Mutations in a minibinder against a Streptomyces cupin domain-containing protein

A lone tyrosine, offering both an aromatic ring and a hydroxyl group, lies on a strand at the site considered here. The target is a cupin domain-containing protein from Streptomyces, and the binder is a helical minibinder of 63 residues. Every structure is computed, and every binding outcome is inferred from those structures, not measured.

Target sequence: MTSPRNSFHRAFPRARRGSAARGCRANPRRIRLNGGGPARRPVVDELATGRCGTGAELRFRAPEVFAFRRLTVPPGGSTGWHYHDGRLLAVVAEGTLARYEADGGGPVRYAAGEALVEPSGPDTAHLGVNEGPGPLVLYVLYLGDPGDPPARRVPEPVPERVLREG

Starting binder sequence: MSEEERKLAMLLYLLIVEVPASDAKKILEAVGKMVKDPEYMNEVLEEIAKDPEARKKLEEVFG

Backbone model:
Amino acid sequence: MTSPRNSFHRAFPRARRGSAARGCRANPRRIRLNGGGPARRPVVDELATGRCGTGAELRFRAPEVFAFRRLTVPPGGSTGWHYHDGRLLAVVAEGTLARYEADGGGPVRYAAGEALVEPSGPDTAHLGVNEGPGPLVLYVLYLGDPGDPPARRVPEPVPERVLREG
Amino acid sequence: MSEEERKLAMLLYLLIVEVPASDAKKILEAVGKMVKDPEYMNEVLEEIAKDPEARKKLEEVFG
């Protein structure tokens, strides 16, 4: 039972319908970042884990377990290109996430108070960049095995155009 | 984990469990609003707390 007004109809600021999409497209771009060294890497704090019930009517929740994590990316840092073994829900608590997908489109930016669902699988590589002067903080509900790494790093996806240059 | 982080974890968990997958947009909108509006987050938690089964499940998971 929910007493709050149904705010589920408010969308992201982008003019999007059904952006629950295809997540991954084959047009990646290499993005150069200041400080790609260890000091620029995100800090992941695993805050909680547990087991989901077997809610048979809730299709969104295929996995039996979850992990709740906090990701902190310092100014000028990034997540590096990566994918996840399970789906996740992320919300930006502080800063702005500039998120690039392997398909090479321009970044989608998520400000504090905005949230997203990320797909799973090696064909869904993406990159999160903190272009701002302060920390970027995300909270992540990972819908998969807490023993999975927070991310599986991959080389920068290379578009066909870039491959011909190399 | 801070009290605000604990509330957020509980709400995200319940939204995933309670909201059908076809309503992912609604989940994202609710999450975004709760992050920006702690009073709204508290209101949602108070409503959930009226359900003893929901309370028990949250305690088992986040205890």
């Amino acid at each position: 039972m929910t007493s709050p007004r149904n705010s589920f109809h408010r969308a992201f600021p982008r003019a999007r319908r059904g952006s629950a999409a295809r997540g991954c497209r084959a047009n990646p771009r290499r993005i150069r970042l200041n400080g790609g060294g260890p000091a620029r890497r995100p800090v992941v704090d695993e805050l909680a884990t547990g087991r989901c019930g077997t809610g048979a009517e809730l299709r969104f929740r295929a996995p039996e377990v979850f992990a709740f994590r906090r990701l902190t990316v310092p100014p000028g840092g990034s997540t590096g290109w990566h994918y996840h073994d399970g789906r996740l829900l992320a919300v930006v608590a502080e800063g702005t996430l500039a998120r690039y997908e392997a398909d090479g489109g321009g970044p989608v930016r998520y400000a504090a108070g905005e949230a997203l669902v990320e797909p799973s699988g090696p064909d869904t590589a993406h990159l999160g960049v903190n272009e701002g002067p302060g920390p970027l903080v995300l909270y992540v509900l990972y819908l998969g095995d807490p023993g999975d790494p927070p991310a599986r790093r991959v080389p920068e996806p290379v578009p066909e155009r870039v491959l011909r240059e190399g | 984990m801070s009290e605000e982080e604990r509330k957020l974890a509980m709400l995200l968990y319940l939204l995933i469990v309670e909201v059908p997958a076809s309503d992912a947009k609604k989940i994202l909108e609710a999450v975004g609003k709760m992050v920006k509006d702690p009073e709204y987050m508290n209101e949602v938690l108070e409503e959930i707390a009226k359900d003893p089964e929901a309370r028990k499940k949250l305690e088992e998971v986040f205890g």

Each design is made from, and compared with, the parent sequence, meaning the best design so far. Residues belong to the binder unless labelled as the target's. The starting binder cannot be placed reliably on the target, so its contacts are unknown.

(1) The mutations p.Leu8Met and p.Leu12Glu replace two leucines in helix 1. This design is expected to be a weaker binder, and its placement remains uncertain. A charge at position 12 may interrupt a nonpolar face, but there are no contacts to confirm this.

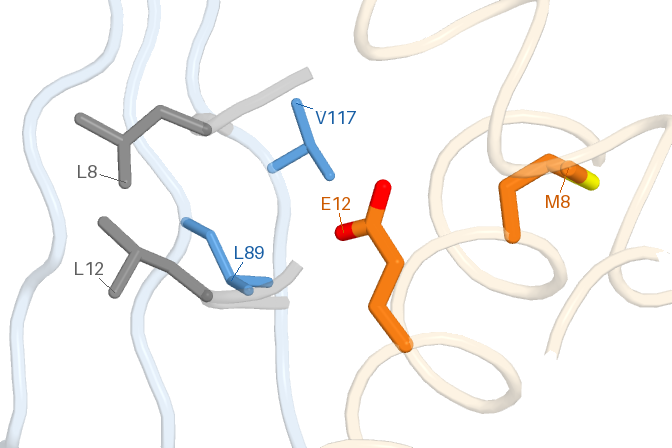
Mutations p.Leu8Met and p.Leu12Glu, with the parent overlaid on the new pose, old side chains in gray, new ones in orange, and target Leu89 and Val117 in blue. These views use one predicted model apiece and draw its polar contacts as dashes; the text goes by what most predictions agree on, which may be fewer bonds.

(2) In a loop, p.Val19Ile adds a methyl group, while p.Lys33Phe exchanges a charge in helix 2 for a ring. Predicted affinity decreases. No dependable pose emerges to explain why.

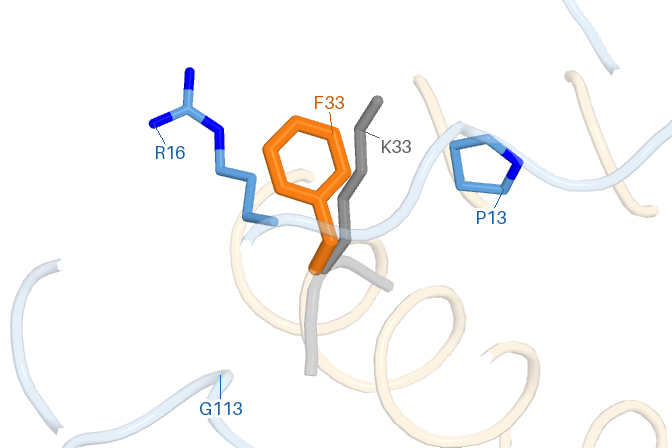
Mutation p.Lys33Phe near target Pro13, Arg16 and Gly113, with the parent overlaid on the new pose.

(3) Here p.Tyr13Phe removes a hydroxyl from helix 1, and p.Glu47Arg reverses a charge in helix 3. The pair lowers predicted affinity. The binding mode is still unresolved, and neither mutation can be singled out.

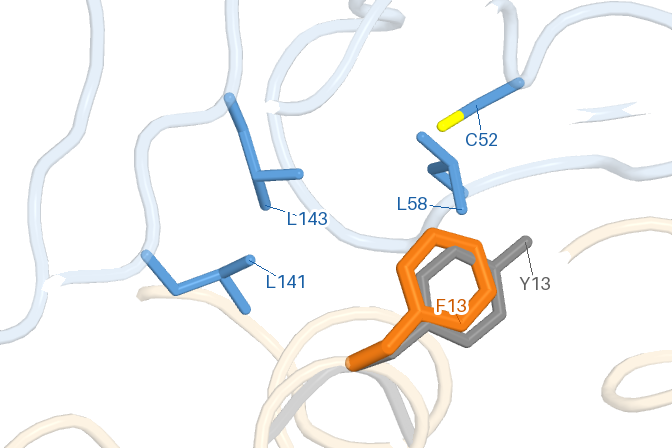
Mutation p.Tyr13Phe near target Cys52, Leu58, Leu141 and Leu143, with the parent overlaid on the new pose.

(4) Helix 1 loses a carboxylate through p.Glu18Tyr, and helix 3 gains one through p.Ala49Glu. Predicted affinity is essentially unchanged, so the starting binder remains the parent sequence. Neither new side chain touches the target consistently, which may explain the indifference.

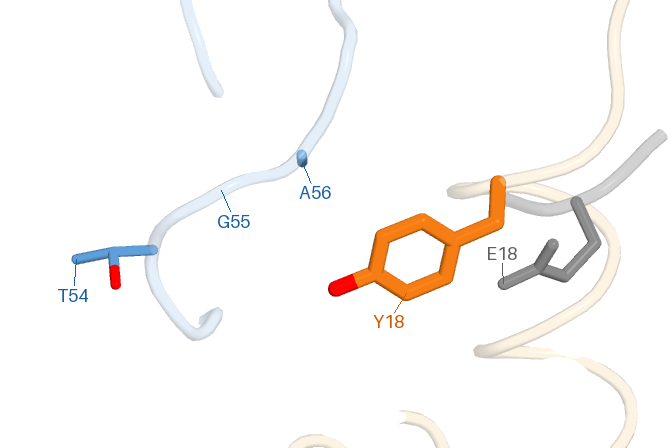
Mutation p.Glu18Tyr near target Thr54, Gly55 and Ala56, with the parent overlaid on the new pose.

(5) The mutation p.Tyr13Phe returns, now with p.Ala30Asn in helix 2. This design is expected to be a stronger binder, and both mutations enter the parent sequence. In the now defined pose, Phe13 lies against target Cys52, Leu141 and Leu143, while Asn30 only grazes target Arg10. A ring without a hydroxyl plausibly suits that nonpolar patch. However, design 3 also contains Phe13 and fares worse, so the accompanying mutation matters.

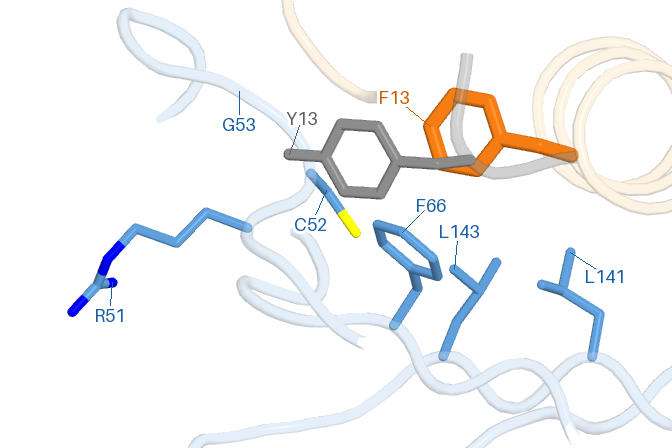
Mutation p.Tyr13Phe among target Cys52, Phe66, Leu141 and Leu143.

(6) This design combines p.Pro38Val in helix 3 with p.Phe62Lys in helix 4. Pro38 has no stable target contact, whereas Phe62 rests on target Phe66. Predicted affinity decreases sharply, and the binder can no longer be placed reliably. Replacing an aromatic contact with a charge is a likely cause, although losing the proline could also alter the fold.

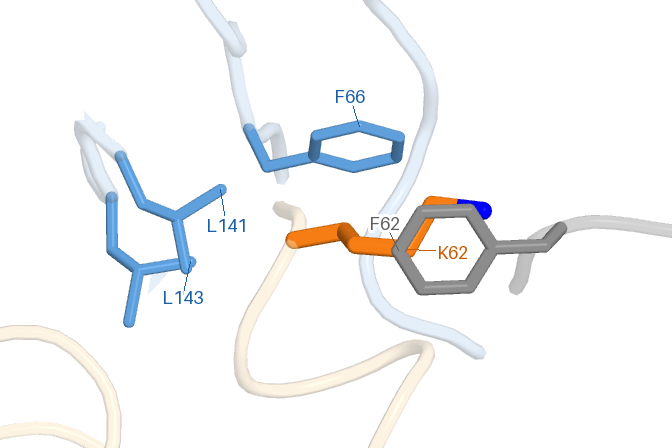
Mutation p.Phe62Lys, overlaid on the parent pose, with target Phe66, Leu141 and Leu143.

(7) The mutations are p.Leu8Glu and p.Pro38Leu. Leu8, in helix 1, sits against target Phe68 and Tyr139, while Pro38 lacks a regular partner. A much weaker binder is expected, with no well-defined pose. A carboxylate is probably costly to bury against two aromatic rings, but this design shares the loss of Pro38 with design 6, and that may contribute to both results.

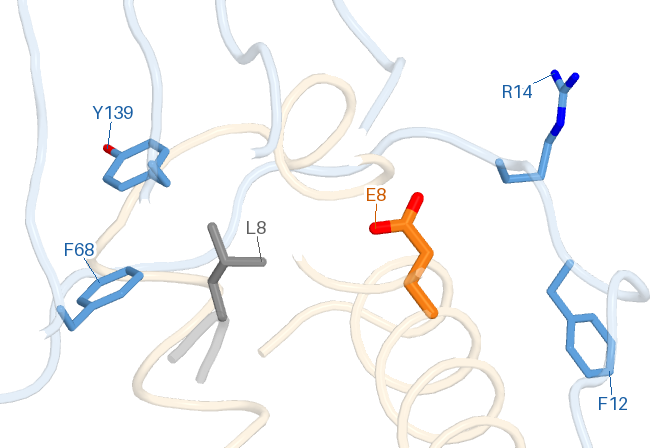
Mutation p.Leu8Glu, overlaid on the parent pose, with target Phe12, Arg14, Phe68 and Tyr139.

(8) Two side chains shrink, through p.Leu15Val in helix 1 and p.Ile27Ala in helix 2. Neither original residue contacts the target steadily. Predicted affinity increases greatly, and both mutations are carried forward. The binder repositions, with Val15 meeting target Leu89 and Lys36 reaching target Gly113, while Ala27 has no steady partner. Phe13 leaves target Leu143, and target Cys52 loses both its contact with Val61 and its backbone hydrogen bond from Lys57. The smaller side chains may let the helices settle more favorably on the strands, though their separate effects are unknown.

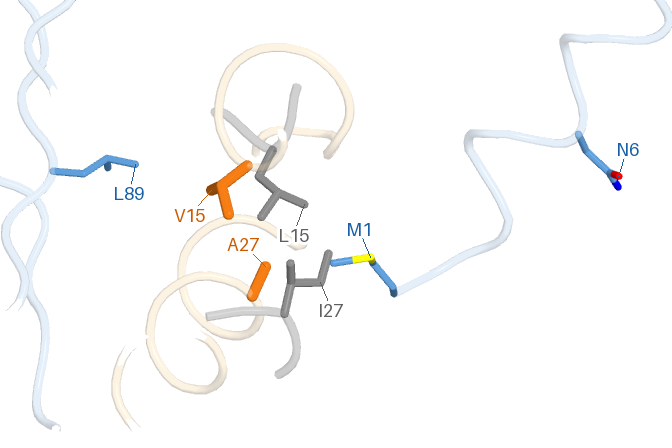
Mutations p.Leu15Val and p.Ile27Ala with target Met1, Asn6 and Leu89.

(9) Polar groups arrive with p.Phe13Gln and p.Leu28Glu. In the current parent sequence, Phe13 touches target Phe66, and Leu28 of helix 2 fits against target Leu89, Ala115 and Leu116. The design is expected to be a far weaker binder, and its pose becomes uncertain. Both nonpolar patches probably offer little compensation for stripping water from a polar side chain.

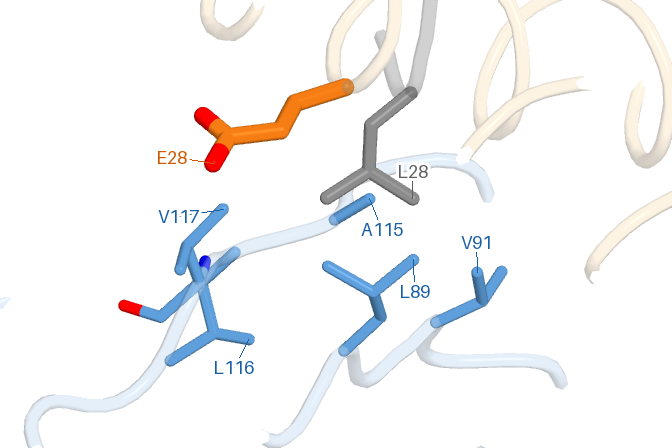
Mutation p.Leu28Glu, overlaid on the parent pose, with target Leu89, Val91, Ala115, Leu116 and Val117.

(10) Next, p.Phe13Met replaces the ring on target Phe66, and p.Pro20Asn replaces a loop proline that touches target Pro4. There is a large decrease in predicted affinity. In a shifted pose, Met13 contacts target Phe66 and Leu141, and Asn20 meets target Arg59. Asn30 and Val61 form hydrogen bonds to the target backbone at Ala11 and Cys24, respectively, and Val44 reaches target Ser7, but Phe62 leaves target Phe66. Lost aromatic packing or a more flexible loop may outweigh the added contacts.

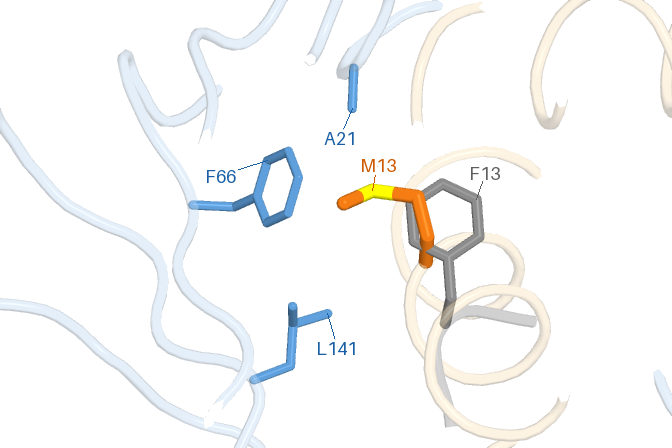
Mutation p.Phe13Met beside target Ala21, Phe66 and Leu141.

(11) The design pairs p.Glu5Asp with p.Lys33Ile. Glu5, in helix 1, lies along target Leu47 and Tyr139, hydrogen-bonds to that tyrosine and forms a salt bridge with target Arg70. Lys33 shares a main-chain hydrogen bond with target Gly113. Predicted affinity falls steeply, and no reliable pose remains. Aspartate, one methylene shorter, may not reach both polar partners, while the branched isoleucine could disturb the backbone geometry at position 33.

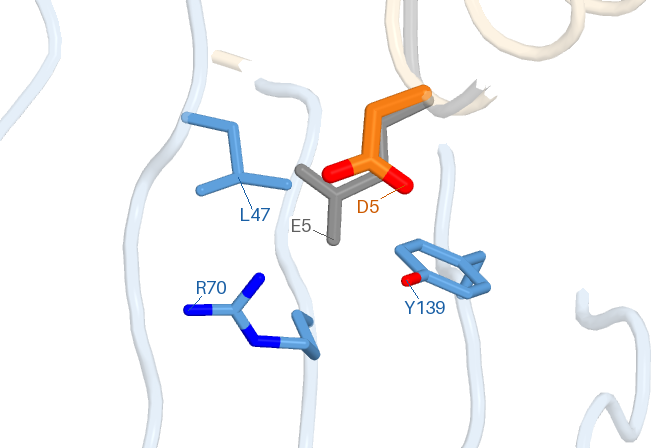
Mutation p.Glu5Asp, overlaid on the parent pose, with target Leu47, Arg70 and Tyr139.

(12) With p.Phe13Lys and p.Val35Ile, the changes fall on the ring contacting target Phe66 and a helix 2 valine contacting target Val91 and Ala93. The expected result is a much weaker binder, whose placement is unresolved. Lysine brings charge to a nonpolar surface, and isoleucine may crowd a close fit; either could be responsible.

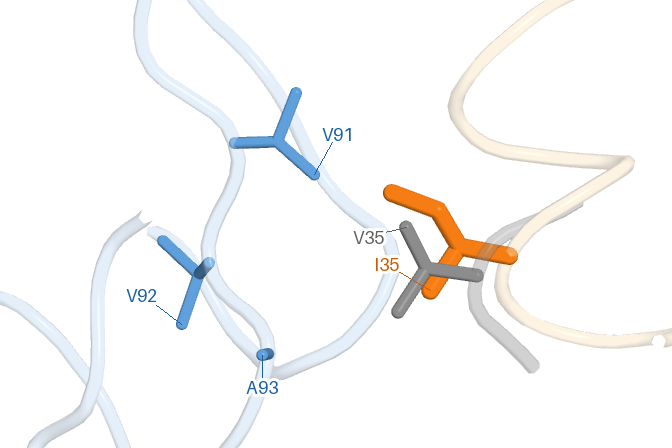
Mutation p.Val35Ile, overlaid on the parent pose, with target Val91, Val92 and Ala93.

(13) In helix 1, p.Ile16Ala trims a residue that touches target Leu89 and Leu143. In helix 2, p.Asp23Glu lengthens one with no consistent target contact. Predicted affinity increases, and the design becomes the parent sequence. The pose adjusts, with Ala16 retaining only target Leu143 and Glu23 still lacking a partner. Less bulk at position 16 may let helix 1 seat better, although the mutations are not tested separately.

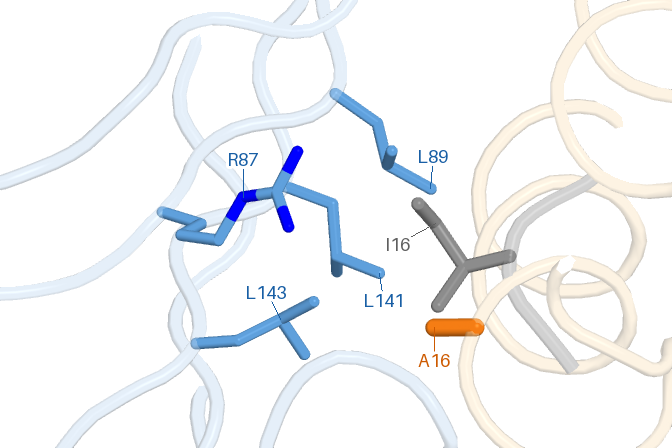
Mutation p.Ile16Ala with target Arg87, Leu89, Leu141 and Leu143.

(14) Here p.Glu47Lys reverses a helix 3 charge with no steady target partner, and p.Phe62Tyr adds a hydroxyl to a ring resting on target Phe66. This design is expected to be a weaker binder. The pose moves, and neither new residue holds a target contact. As in design 6, added polarity at position 62 seems unfavorable, though design 3 also loses ground with a positive charge at position 47.

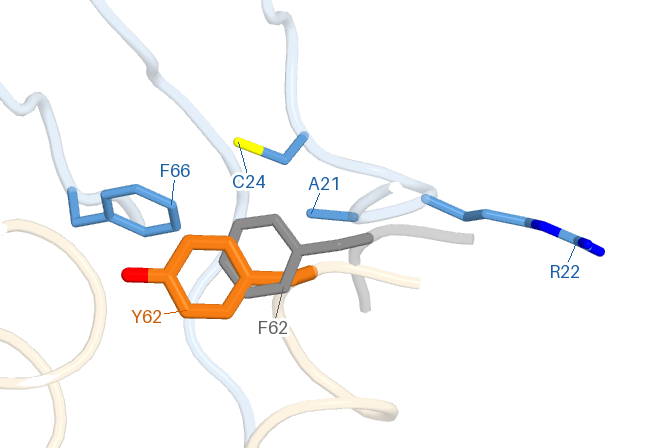
Mutation p.Phe62Tyr near target Ala21, Arg22, Cys24 and Phe66.

(15) Two aromatic residues enter through p.Glu5Trp and p.Val44Phe. Glu5 engages target Leu47, Arg70 and Tyr139, and Val44 of helix 3 touches target Phe8. Predicted affinity decreases markedly. Trp5 covers target Leu47, Phe68 and Tyr139 without the salt bridge or hydrogen bond, and Phe44 meets target Phe8 and His9. Met1 loses target Leu47 and Phe68, and Phe62 loses target Phe66. The larger rings appear to gain packing at the expense of polar bonds and other residues' contacts.

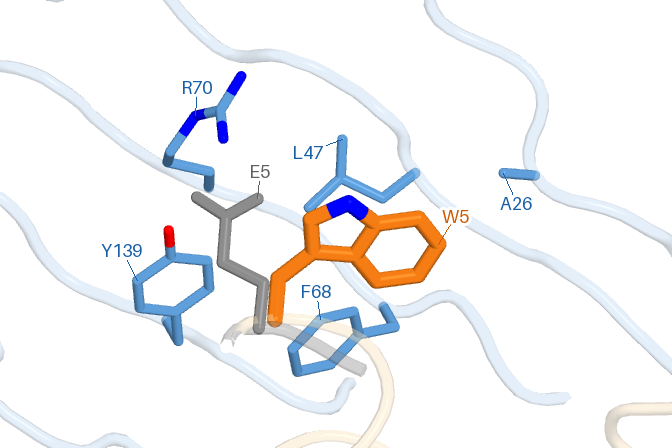
Mutation p.Glu5Trp among target Leu47, Phe68, Arg70 and Tyr139.

(16) The same glutamate changes in p.Glu5Tyr, alongside p.Leu28Val, which shortens the leucine on target Leu89, Ala115 and Leu116. A far weaker binder is predicted. In an altered pose, Tyr5 touches target Leu47 and Tyr139 and hydrogen-bonds to target Arg70, while Val28 keeps the leucine's partners and adds target Val117. A neutral hydroxyl is probably a poor substitute for the carboxylate, and valine may also destabilize helix 2.

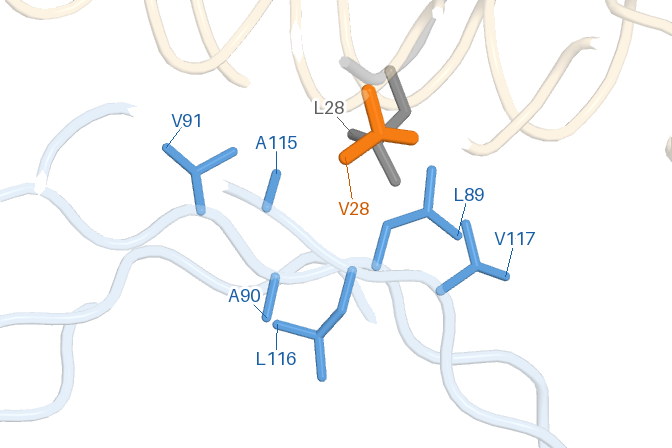
Mutation p.Leu28Val against target Leu89, Val91, Ala115, Leu116 and Val117.

(17) The mutations are p.Met34Leu in helix 2 and p.Val61Met in helix 4. Met34 has no persistent target contact, and Val61 touches target Phe66. Predicted affinity drops substantially. Met61 still meets target Phe66, Leu34 gains target Phe12, and Leu28 gains target Val117. These contacts do not account for the decrease.

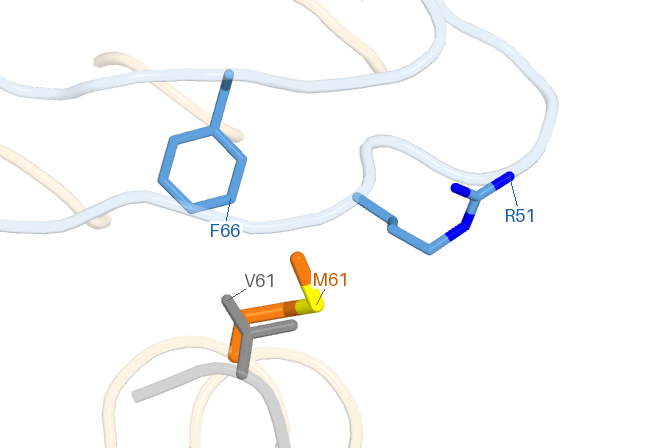
Mutation p.Val61Met beside target Arg51 and Phe66.

(18) In the loop, p.Val19His replaces a valine that brushes target Glu57, while p.Met34Val again replaces the methionine. The design is expected to be a much weaker binder. Neither new residue engages the target steadily, yet the binder moves. Phe13 gains target Cys52 and Leu143, the Ala16 backbone hydrogen-bonds to target Arg87, and Leu12 loses target Phe68. Together with design 17, this suggests that Met34 may support the binder's own fold, although neither design isolates it.

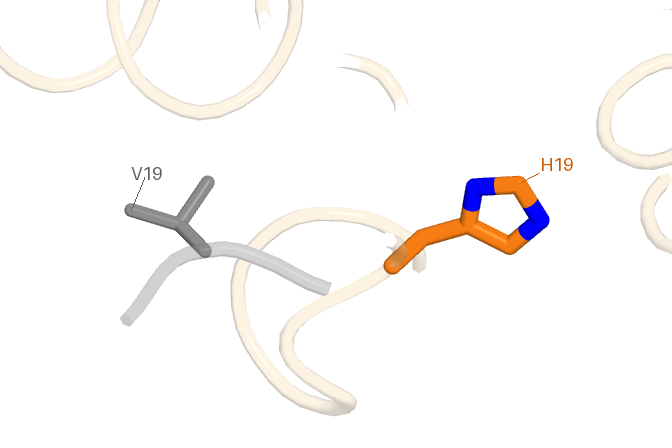
Mutation p.Val19His, with the parent overlaid on the new pose and no target residue near enough to draw.

(19) Leucine is introduced by p.Tyr40Leu in helix 3 and p.Glu53Leu in helix 4, both at positions without stable target contacts. Predicted affinity decreases greatly, and the pose is no longer dependable. Direct contacts offer no explanation; an effect on the packing of the helices is possible.

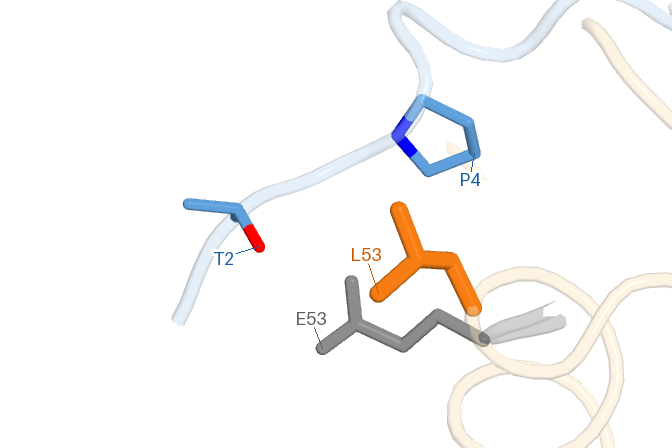
Mutation p.Glu53Leu, overlaid on the parent pose, with target Thr2 and Pro4.

The best design overall is design 13, which carries p.Tyr13Phe, p.Leu15Val, p.Ile16Ala, p.Asp23Glu, p.Ile27Ala and p.Ala30Asn. Its interface is modelled with confidence, and it is expected to be a much stronger binder than the starting design.

Final binder sequence: MSEEERKLAMLLFLVAVEVPASEAKKALENVGKMVKDPEYMNEVLEEIAKDPEARKKLEEVFG

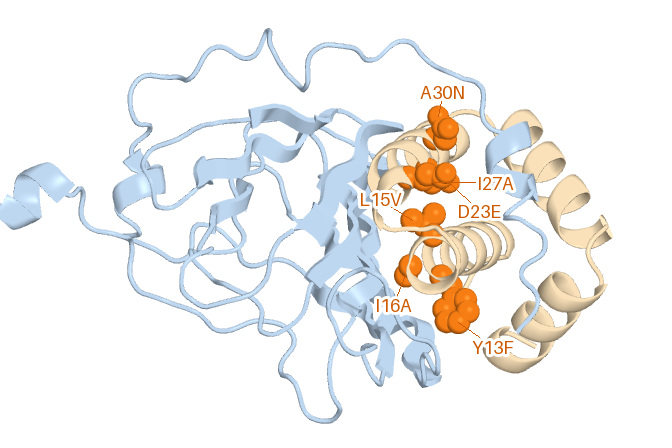
The final complex, with the target in pale blue, the binder in pale orange and side chains that differ from the start as orange spheres.

The predictions favor a mostly nonpolar helical face laid across the target's strands. Met1, Leu8, Ala9 and Leu12 surround target Phe68, and Leu12 also reaches target Leu89, Val91 and Leu141. Small side chains appear to suit positions 15 and 16, against target Leu89 and Leu143. At position 5 the models favor glutamate, whose length and charge serve target Arg70 and Tyr139 together.

Elsewhere, the favored arrangement places Phe13, Val61 and Phe62 on target Phe66, and Val44 and Ile48 on target Phe8. Helix 2 sets Leu28 against target Leu89, Ala115 and Leu116, and Val35 against target Val91 and Ala93. Lys36 and the backbone of Lys33 engage the target loop at Gly113.

The predictions disfavor charged or polar replacements at positions 8, 12, 13, 28 and 62, and shorter or aromatic ones at position 5. They also suggest caution at Met34, Pro38, Tyr40 and Glu53, despite their lack of steady target contacts. Because all mutations come in pairs, these preferences remain inferences. Overall, predicted affinity is better served by a close nonpolar fit that preserves the glutamate's polar bonds than by added bulk or additional contacts.